# Fitting an antibody around a lysine on a bacterial Gcp-like domain

A lysine sits just past the end of a helix on our target, a bacterial Gcp-like domain-containing protein. With its long hydrocarbon stem and charged tip, it marks the spot where a largely nonpolar helical surface gives way to loops. We followed an antibody Fv against this site as a script tried mutations on the best design so far, called the parent. All structures and binding outcomes here were predicted by a model, and none was measured in an assay.

Target sequence: MYLLIDNSPNDKIILYYCLDTDWIQSQYERDNRSLMEIVENLLLSINKKLPDLQGLAVVVGKGKFTATRIATTLVNTLSFALKIPVVAVDDFNPNLIKEIKASPVGQYVSAQYSAPANIGGVKQ

Starting antibody: VH: QVQLQQSGAELVRPGASVTLSCKASGYSSDHAVLHWVKQTPVHGLEWIGTILTAFNYAAYNQKFKGKAILTAGKSSSTAYMELRSLTSEDSAVYYCTGRGSDSSYWGQGTLVTVSA VL: DVVMTQTPLSLPVSLGDQASISCRSSQSVADVNGQNYLHWYLQKPGQSPNLLIYKASNRASGVPDRFSGSGSGTDFTLKISRVEAEDLGVYFCSQDLSLTLTFGGGTKLEIK

Predicted structure:
Amino acid sequence: MYLLIDNSPNDKIILYYCLDTDWIQSQYERDNRSLMEIVENLLLSINKKLPDLQGLAVVVGKGKFTATRIATTLVNTLSFALKIPVVAVDDFNPNLIKEIKASPVGQYVSAQYSAPANIGGVKQ
Amino acid sequence: QVQLQQSGAELVRPGASVTLSCKASGYSSDHAVLHWVKQTPVHGLEWIGTILTAFNYAAYNQKFKGKAILTAGKSSSTAYMELRSLTSEDSAVYYCTGRGSDSSYWGQGTLVTVSA
Amino acid sequence: DVVMTQTPLSLPVSLGDQASISCRSSQSVADVNGQNYLHWYLQKPGQSPNLLIYKASNRASGVPDRFSGSGSGTDFTLKISRVEAEDLGVYFCSQDLSLTLTFGGGTKLEIK
């Protein structure tokens, strides 16, 4: 399955997932749960686990920088741990799976919208 | 450049619990995946579980569920493993380890001895 | 779970001999790009494991060129072209394709 994380809205977290060909949107109210807990709750609700992920995407270029950094850190960590591709996008689009599959495993995304040299801490 | 420093040797009694620590330096968020490994002469190297330190999220080998609890400190630079209800079978060297793309980082190991 | 089967368990050699160690996984250790997440370690007495070969065939930094790895899918081999005294110890294969990390049973390389 494929997962897009949009942590950019102030009042909610939006997760898009694709099990086959169609994307489903799920929205979550912001509360005391971490972004990782919300992702895990989604996976549990659809009877899936982290190893079922085949690729990841994250929304960048909008929302607060701290919210974007949390989301990019999560998808980079999962990409590294699961050995799956990851891409940054500015919004949901119907070609997302194709973009994800075109990204080589081991290539990571930046919260700085396309300025990875200024972020520090990324060493790949 | 990544260095993993583990806590010192433990001598503990059966039935007690012990918490081991692993402090990472030079580790970026892109490499915040640490594994805990048990080594004995009988079983060799056994994976206990994995901690995503930035998120305090743990995945476990089924064999070690209920025995081991993996957590991360508030700064994400230190990972912890609690071993519960210790028996002589828990006497081992315990490692924390992580990977870069072309490298491997191991702590020096922590000897745990469970003795009456 | 991915089971790693390593052979032989003990490998006695004379210095200067070639040594060969086999590792078989119960399922593929390749990612979607075909890279094999199979690694080789040497553990000397009193030390942590040290990486020799990563992703089946790449030598880690500082590892002499007498060490070579090969294989793909589920069958992998580590070769030492001319065994030296510093090569003695226990060799492990390992996979880390997912969140799991599993090891072969080890091969003790020792002098005849």

Residues are numbered sequentially along each chain, with no antibody numbering scheme.

In the starting model, the heavy chain covered the helices. Heavy-chain H31 and V33 met target F80, heavy-chain L52 and F55 lay against target T77, and heavy-chain Y57 hydrogen-bonded to target E40. The lysine, target K83, was surrounded by light-chain Y37, D96 and L97. To either side, light-chain L99 rested on target L50 and L82, while light-chain D31 and N33 reached target V105.

## The helix face and the neighboring loops

In trial 1, heavy-chain D30→E left predicted binding about the same. The aspartate had no steady contact, whereas the glutamate formed a backbone hydrogen bond with target T77. That extra bond brought no clear benefit, and the parent was kept.

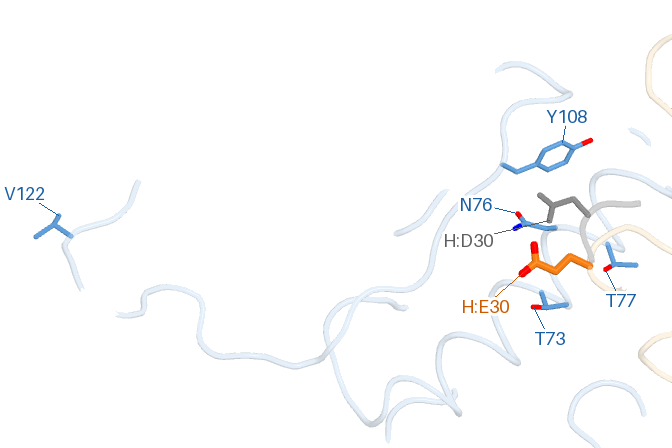
Heavy-chain D30→E near target T73, N76 and T77, with the old side chain in gray, the new one in orange and target residues in blue. Dashes in these pictures mark polar contacts in a single prediction; some don't hold up in repeat predictions, and the text doesn't count them.

Trial 2 combined heavy-chain L52→I + light-chain Y37→I + light-chain D96→I, and it underperformed badly in silico. In the parent, the leucine lay on target T77, the tyrosine lay on target K83, and the aspartate made a backbone hydrogen bond with that lysine. The variant could not be placed reliably on the target. Isoleucine branches close to the backbone and may have fitted poorly, but the blame could not be assigned to any one mutation.

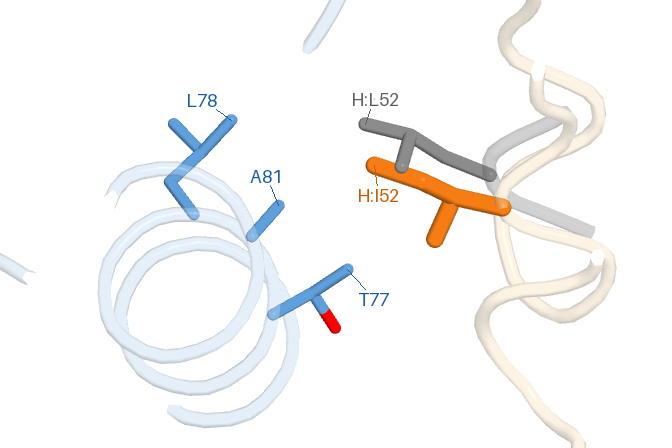
Heavy-chain L52→I, overlaid on the parent's pose, near target T77, L78 and A81.

Light-chain D31→W, in trial 3, was predicted to bind much more weakly. The aspartate had rested against target V105. The tryptophan instead met target K83 and I84 and hydrogen-bonded to the K83 backbone. Meanwhile, light-chain N33 lost its bond to the target V105 backbone, light-chain L97 left target K83, and light-chain L99 left target L50. The bulky ring apparently found its contacts at its neighbors' expense.

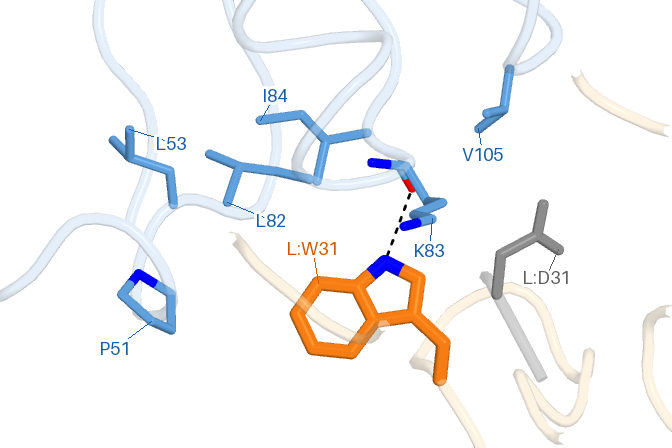
Light-chain D31→W among target K83, I84 and V105.

## The leucine patch and the flank of K83

Trial 4, light-chain L97→A + L99→E, was expected to hurt severely. These leucines had covered target K83 and the patch formed by target L50 and L82, respectively, and without them the model found no dependable pose. Shortening one removed nonpolar surface, and replacing the other put a charge at a greasy patch. Either could have been costly.

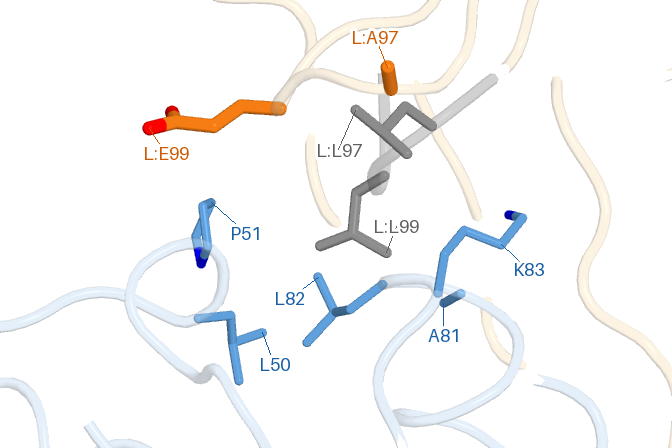
Light-chain L97→A + L99→E, overlaid on the parent's pose, beside target L50, L82 and K83.

Trial 5 paired heavy-chain L52→F + light-chain L99→I and underperformed in silico. The phenylalanine kept target T77 and added A81, while the isoleucine still touched target L50 and L82. However, the pose shifted, and light-chain N33 lost its hydrogen bond to the target V105 backbone. Shape seemed to matter even among nonpolar residues, though the two effects could not be separated.

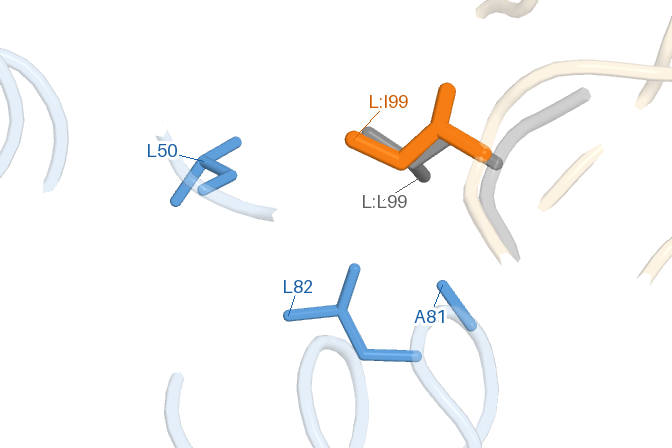
Light-chain L99→I next to target L50, A81 and L82.

With light-chain Y37→V, trial 6 was predicted to bind more weakly. Valine still touched target K83, but the antibody settled differently. Light-chain D96 traded its backbone hydrogen bond with K83 for a salt bridge, light-chain N33 traded its bond to target V105 for simple packing, and light-chain V32 reached target P85. These new contacts did not compensate, perhaps because a small side chain supports a lysine's stem less well than a broad ring does.

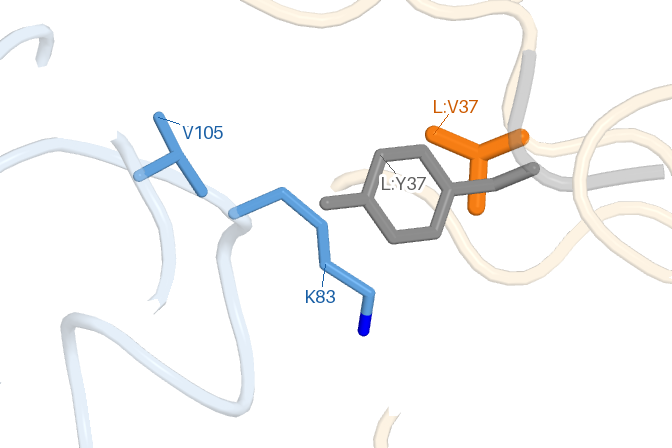
Light-chain Y37→V with target K83 and V105.

Trial 7 made the single mutation light-chain L99→D, which underperformed by a wide margin in silico. Leucine had nestled against target L50 and L82, but with aspartate no convincing complex emerged. The likely reason was that a carboxylate pays heavily to shed water, and leucines offer it no polar partner in return.

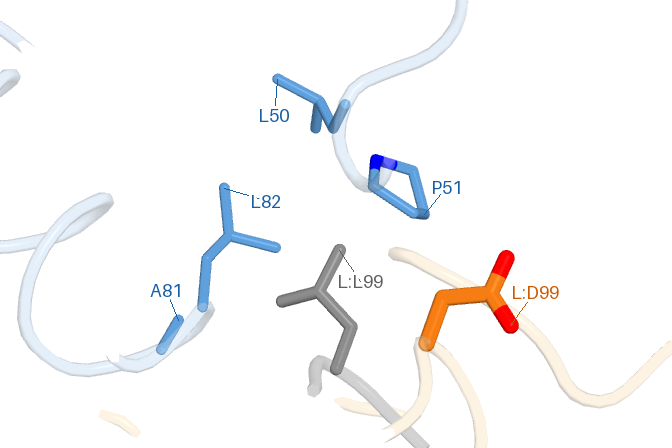
Light-chain L99→D, overlaid on the parent's pose, facing target L50, A81 and L82.

Trial 8 made the single mutation light-chain Y37→W, which outperformed the parent in silico. Like tyrosine, tryptophan lay against target K83, and light-chain Q35 gained a hydrogen bond to the target V105 backbone. Aromatic faces suit both the stem and the charge of a lysine, so the larger ring plausibly gave better cover. This variant became the parent.

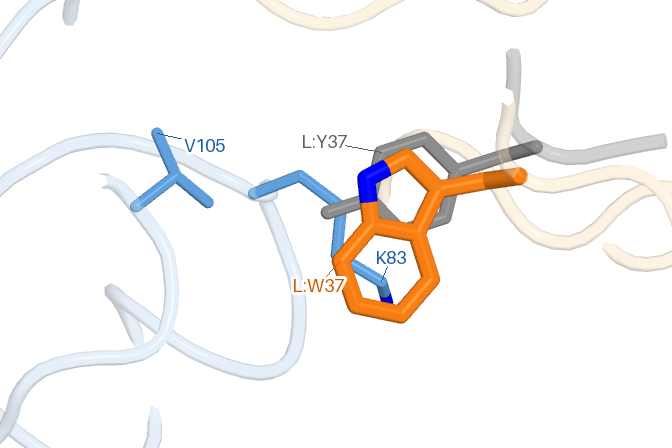
Light-chain Y37→W with target K83 and V105.

## The helix from N76 to L82

Heavy-chain H31→Y, in trial 9, made little difference to predicted binding. In this parent the histidine no longer had a steady contact, and the tyrosine reached target N76. That touch was apparently too little to matter, and the mutation was not kept.

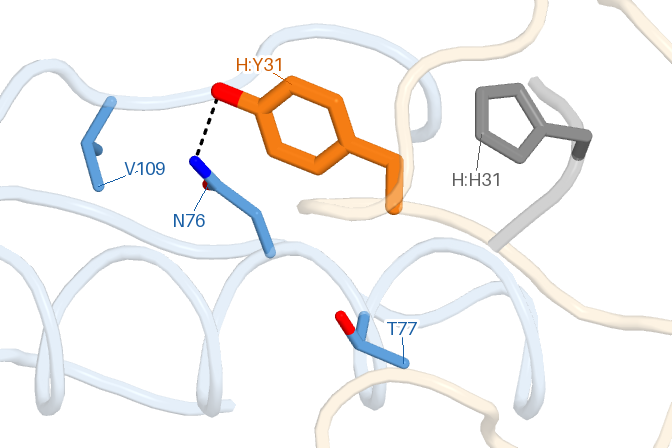
Heavy-chain H31→Y near target N76 and T77, with the parent overlaid on the variant's pose.

In trial 10, light-chain D31→N + W37→D + L99→F was predicted to bind far more weakly. The asparagine kept target V105, the aspartate still touched target K83, and the phenylalanine added target A81 to L50 and L82. Light-chain V32 and N33 also gained packing. But light-chain D96 lost its backbone bond with target K83, and heavy-chain R99 came close to that lysine, positive charge against positive charge. This repulsion and the missing aromatic ring were plausible causes, although neither was isolated.

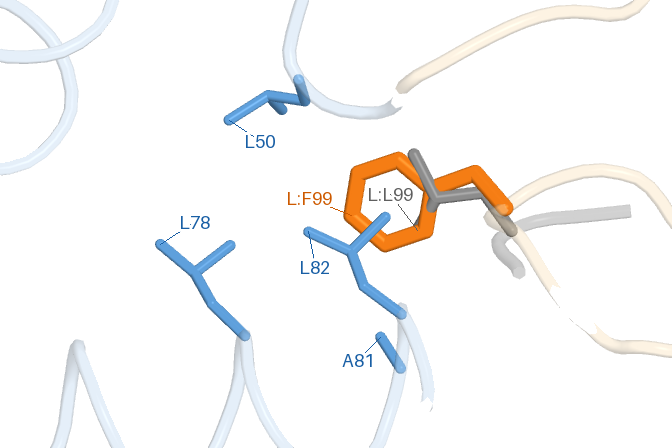
Light-chain L99→F beside target L50, L78, A81 and L82.

Trial 11, heavy-chain A54→Q + light-chain L99→M, was predicted to bind more tightly. The alanine had no steady contact, and the glutamine only grazed target T73. The methionine retained target L50 and L82 and added A81, with which it also formed a backbone-to-backbone hydrogen bond. Elsewhere, heavy-chain H31 picked up target F80 and Y108. A flexible, unbranched side chain may have let the light-chain loop seat more closely, but the credit belonged to the pair. Both mutations were carried forward.

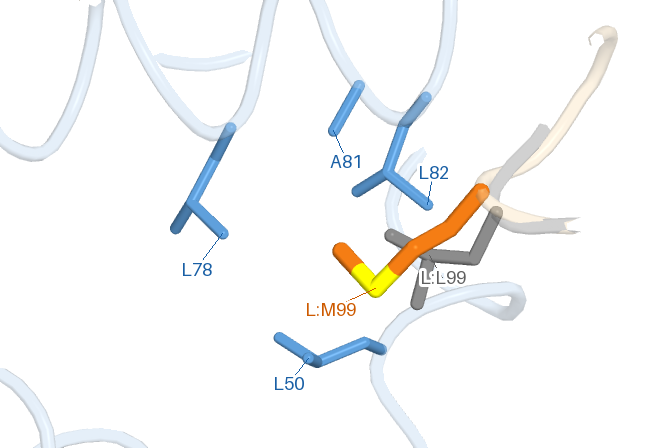
Light-chain L99→M beside target L50, L78, A81 and L82.

Trial 12 returned to heavy-chain H31→Y, and the variant performed on a par with the new parent in silico. Here the histidine had touched target N76, F80 and Y108, while the tyrosine held no steady contact. The contacts did not explain why that loss cost so little. Histidine stayed.

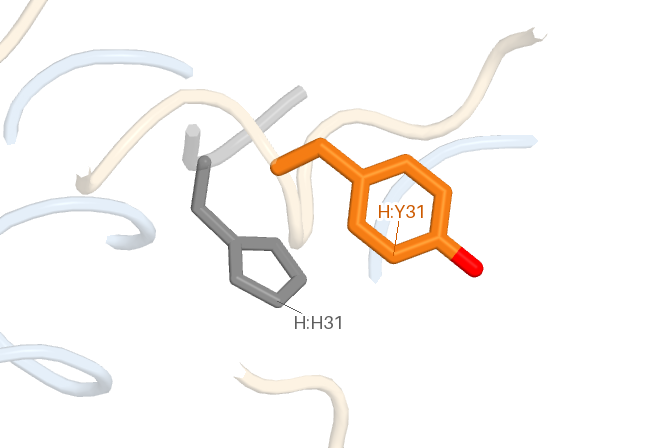
Heavy-chain H31→Y, with the parent overlaid on the variant's pose and no target residue near enough to draw.

## The E40 and F80 sides of the site

Heavy-chain H31→S + Y57→K, in trial 13, was expected to hurt greatly. Serine gave up the histidine's contacts with target N76, F80 and Y108. Lysine made a salt bridge with target E40 in place of the tyrosine's hydrogen bond, but did not cover target M36 or L50. Light-chain M99 also lost target L50. New packing by heavy-chain F55 on target T77 and light-chain V32 on target P85 did not rescue the design. The salt bridge was probably a poor exchange for the surface the two rings had covered.

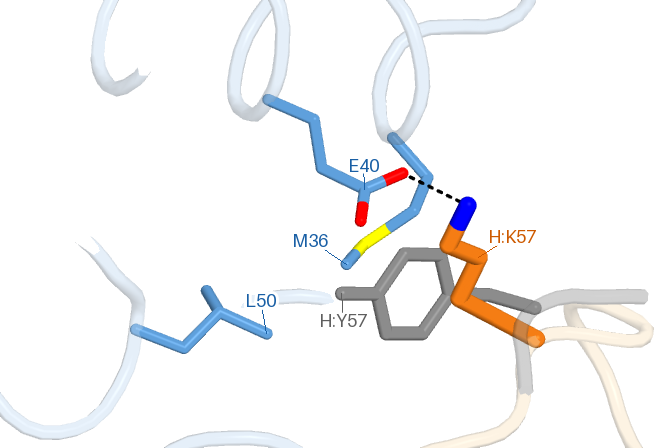
Heavy-chain Y57→K with target M36, E40 and L50.

Trial 14 brought together heavy-chain H31→Y + heavy-chain A32→G + light-chain S98→N, and it outperformed the parent in silico. This time the tyrosine kept target N76, F80 and Y108 and added T77. The glycine gave up the alanine's faint touch on target T77, while the asparagine brushed target P51 as well as A81, L82 and K83, which serine had skimmed. Heavy-chain D30 gained target F80, and heavy-chain F55 gained target T77. Since tyrosine alone had twice been neutral, the neighboring glycine may have freed the loop to position it, though the asparagine could also have contributed. All three mutations entered the parent.

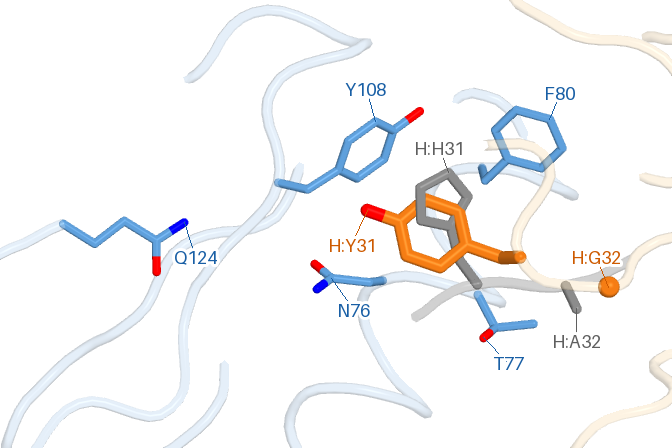
Heavy-chain H31→Y + A32→G near target N76, T77, F80 and Y108.

In trial 15, heavy-chain Y57→N was predicted to bind more weakly and was not kept. Asparagine preserved the hydrogen bond to target E40 and the contact with M36, but lost the tyrosine's packing on E40 and L50. Light-chain M99 also slipped off target L82. The ring's coverage therefore seemed to matter beyond the hydrogen bond.

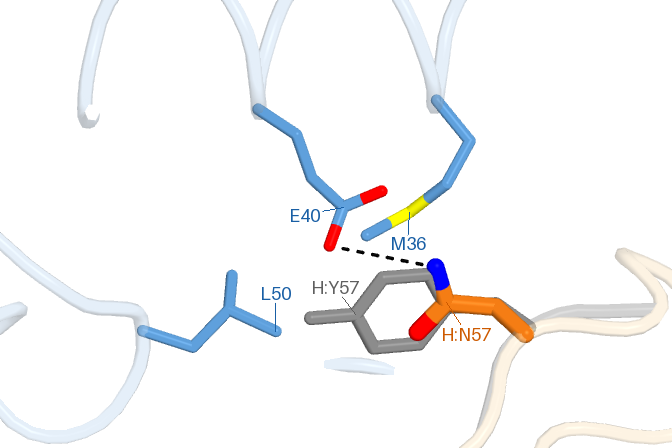
Heavy-chain Y57→N with target M36, E40 and L50.

## The whole interface

The best design came from trial 14. It carried heavy-chain H31→Y + A32→G + A54→Q and light-chain Y37→W + S98→N + L99→M. It far outperformed the starting antibody in silico, and its interface was modelled with confidence.

Final antibody: VH: QVQLQQSGAELVRPGASVTLSCKASGYSSDYGVLHWVKQTPVHGLEWIGTILTQFNYAAYNQKFKGKAILTAGKSSSTAYMELRSLTSEDSAVYYCTGRGSDSSYWGQGTLVTVSA VL: DVVMTQTPLSLPVSLGDQASISCRSSQSVADVNGQNWLHWYLQKPGQSPNLLIYKASNRASGVPDRFSGSGSGTDFTLKISRVEAEDLGVYFCSQDLNMTLTFGGGTKLEIK

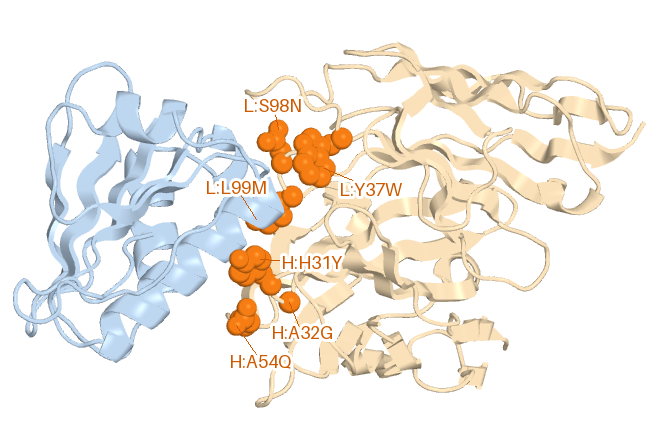
The final complex, with the target in pale blue, the antibody in pale orange and side chains that differ from the start as orange spheres.

The predictions favor broad nonpolar coverage of this target, held in place by well-positioned hydrogen bonds. At target K83, they favor a large aromatic at light-chain 37, best of all tryptophan, with light-chain L97 alongside. The patch of target L50, A81 and L82 calls for leucine or methionine at light-chain 99. Around target M36 and E40, heavy-chain Y57 supplies both a ring and a hydrogen bond. Heavy-chain V33, L52 and F55 cover the helix face from target T73 to A81, and tyrosine at heavy-chain 31 was favored only in company with heavy-chain G32 and light-chain N98.

The predictions argue against an acid at light-chain 99, a bulky ring at light-chain 31, and small replacements for the aromatics at light-chain 37 and heavy-chain 57. They also favor keeping light-chain N33 bonded to the target V105 backbone, since new salt bridges or extra packing did not make up for disturbing the existing fit.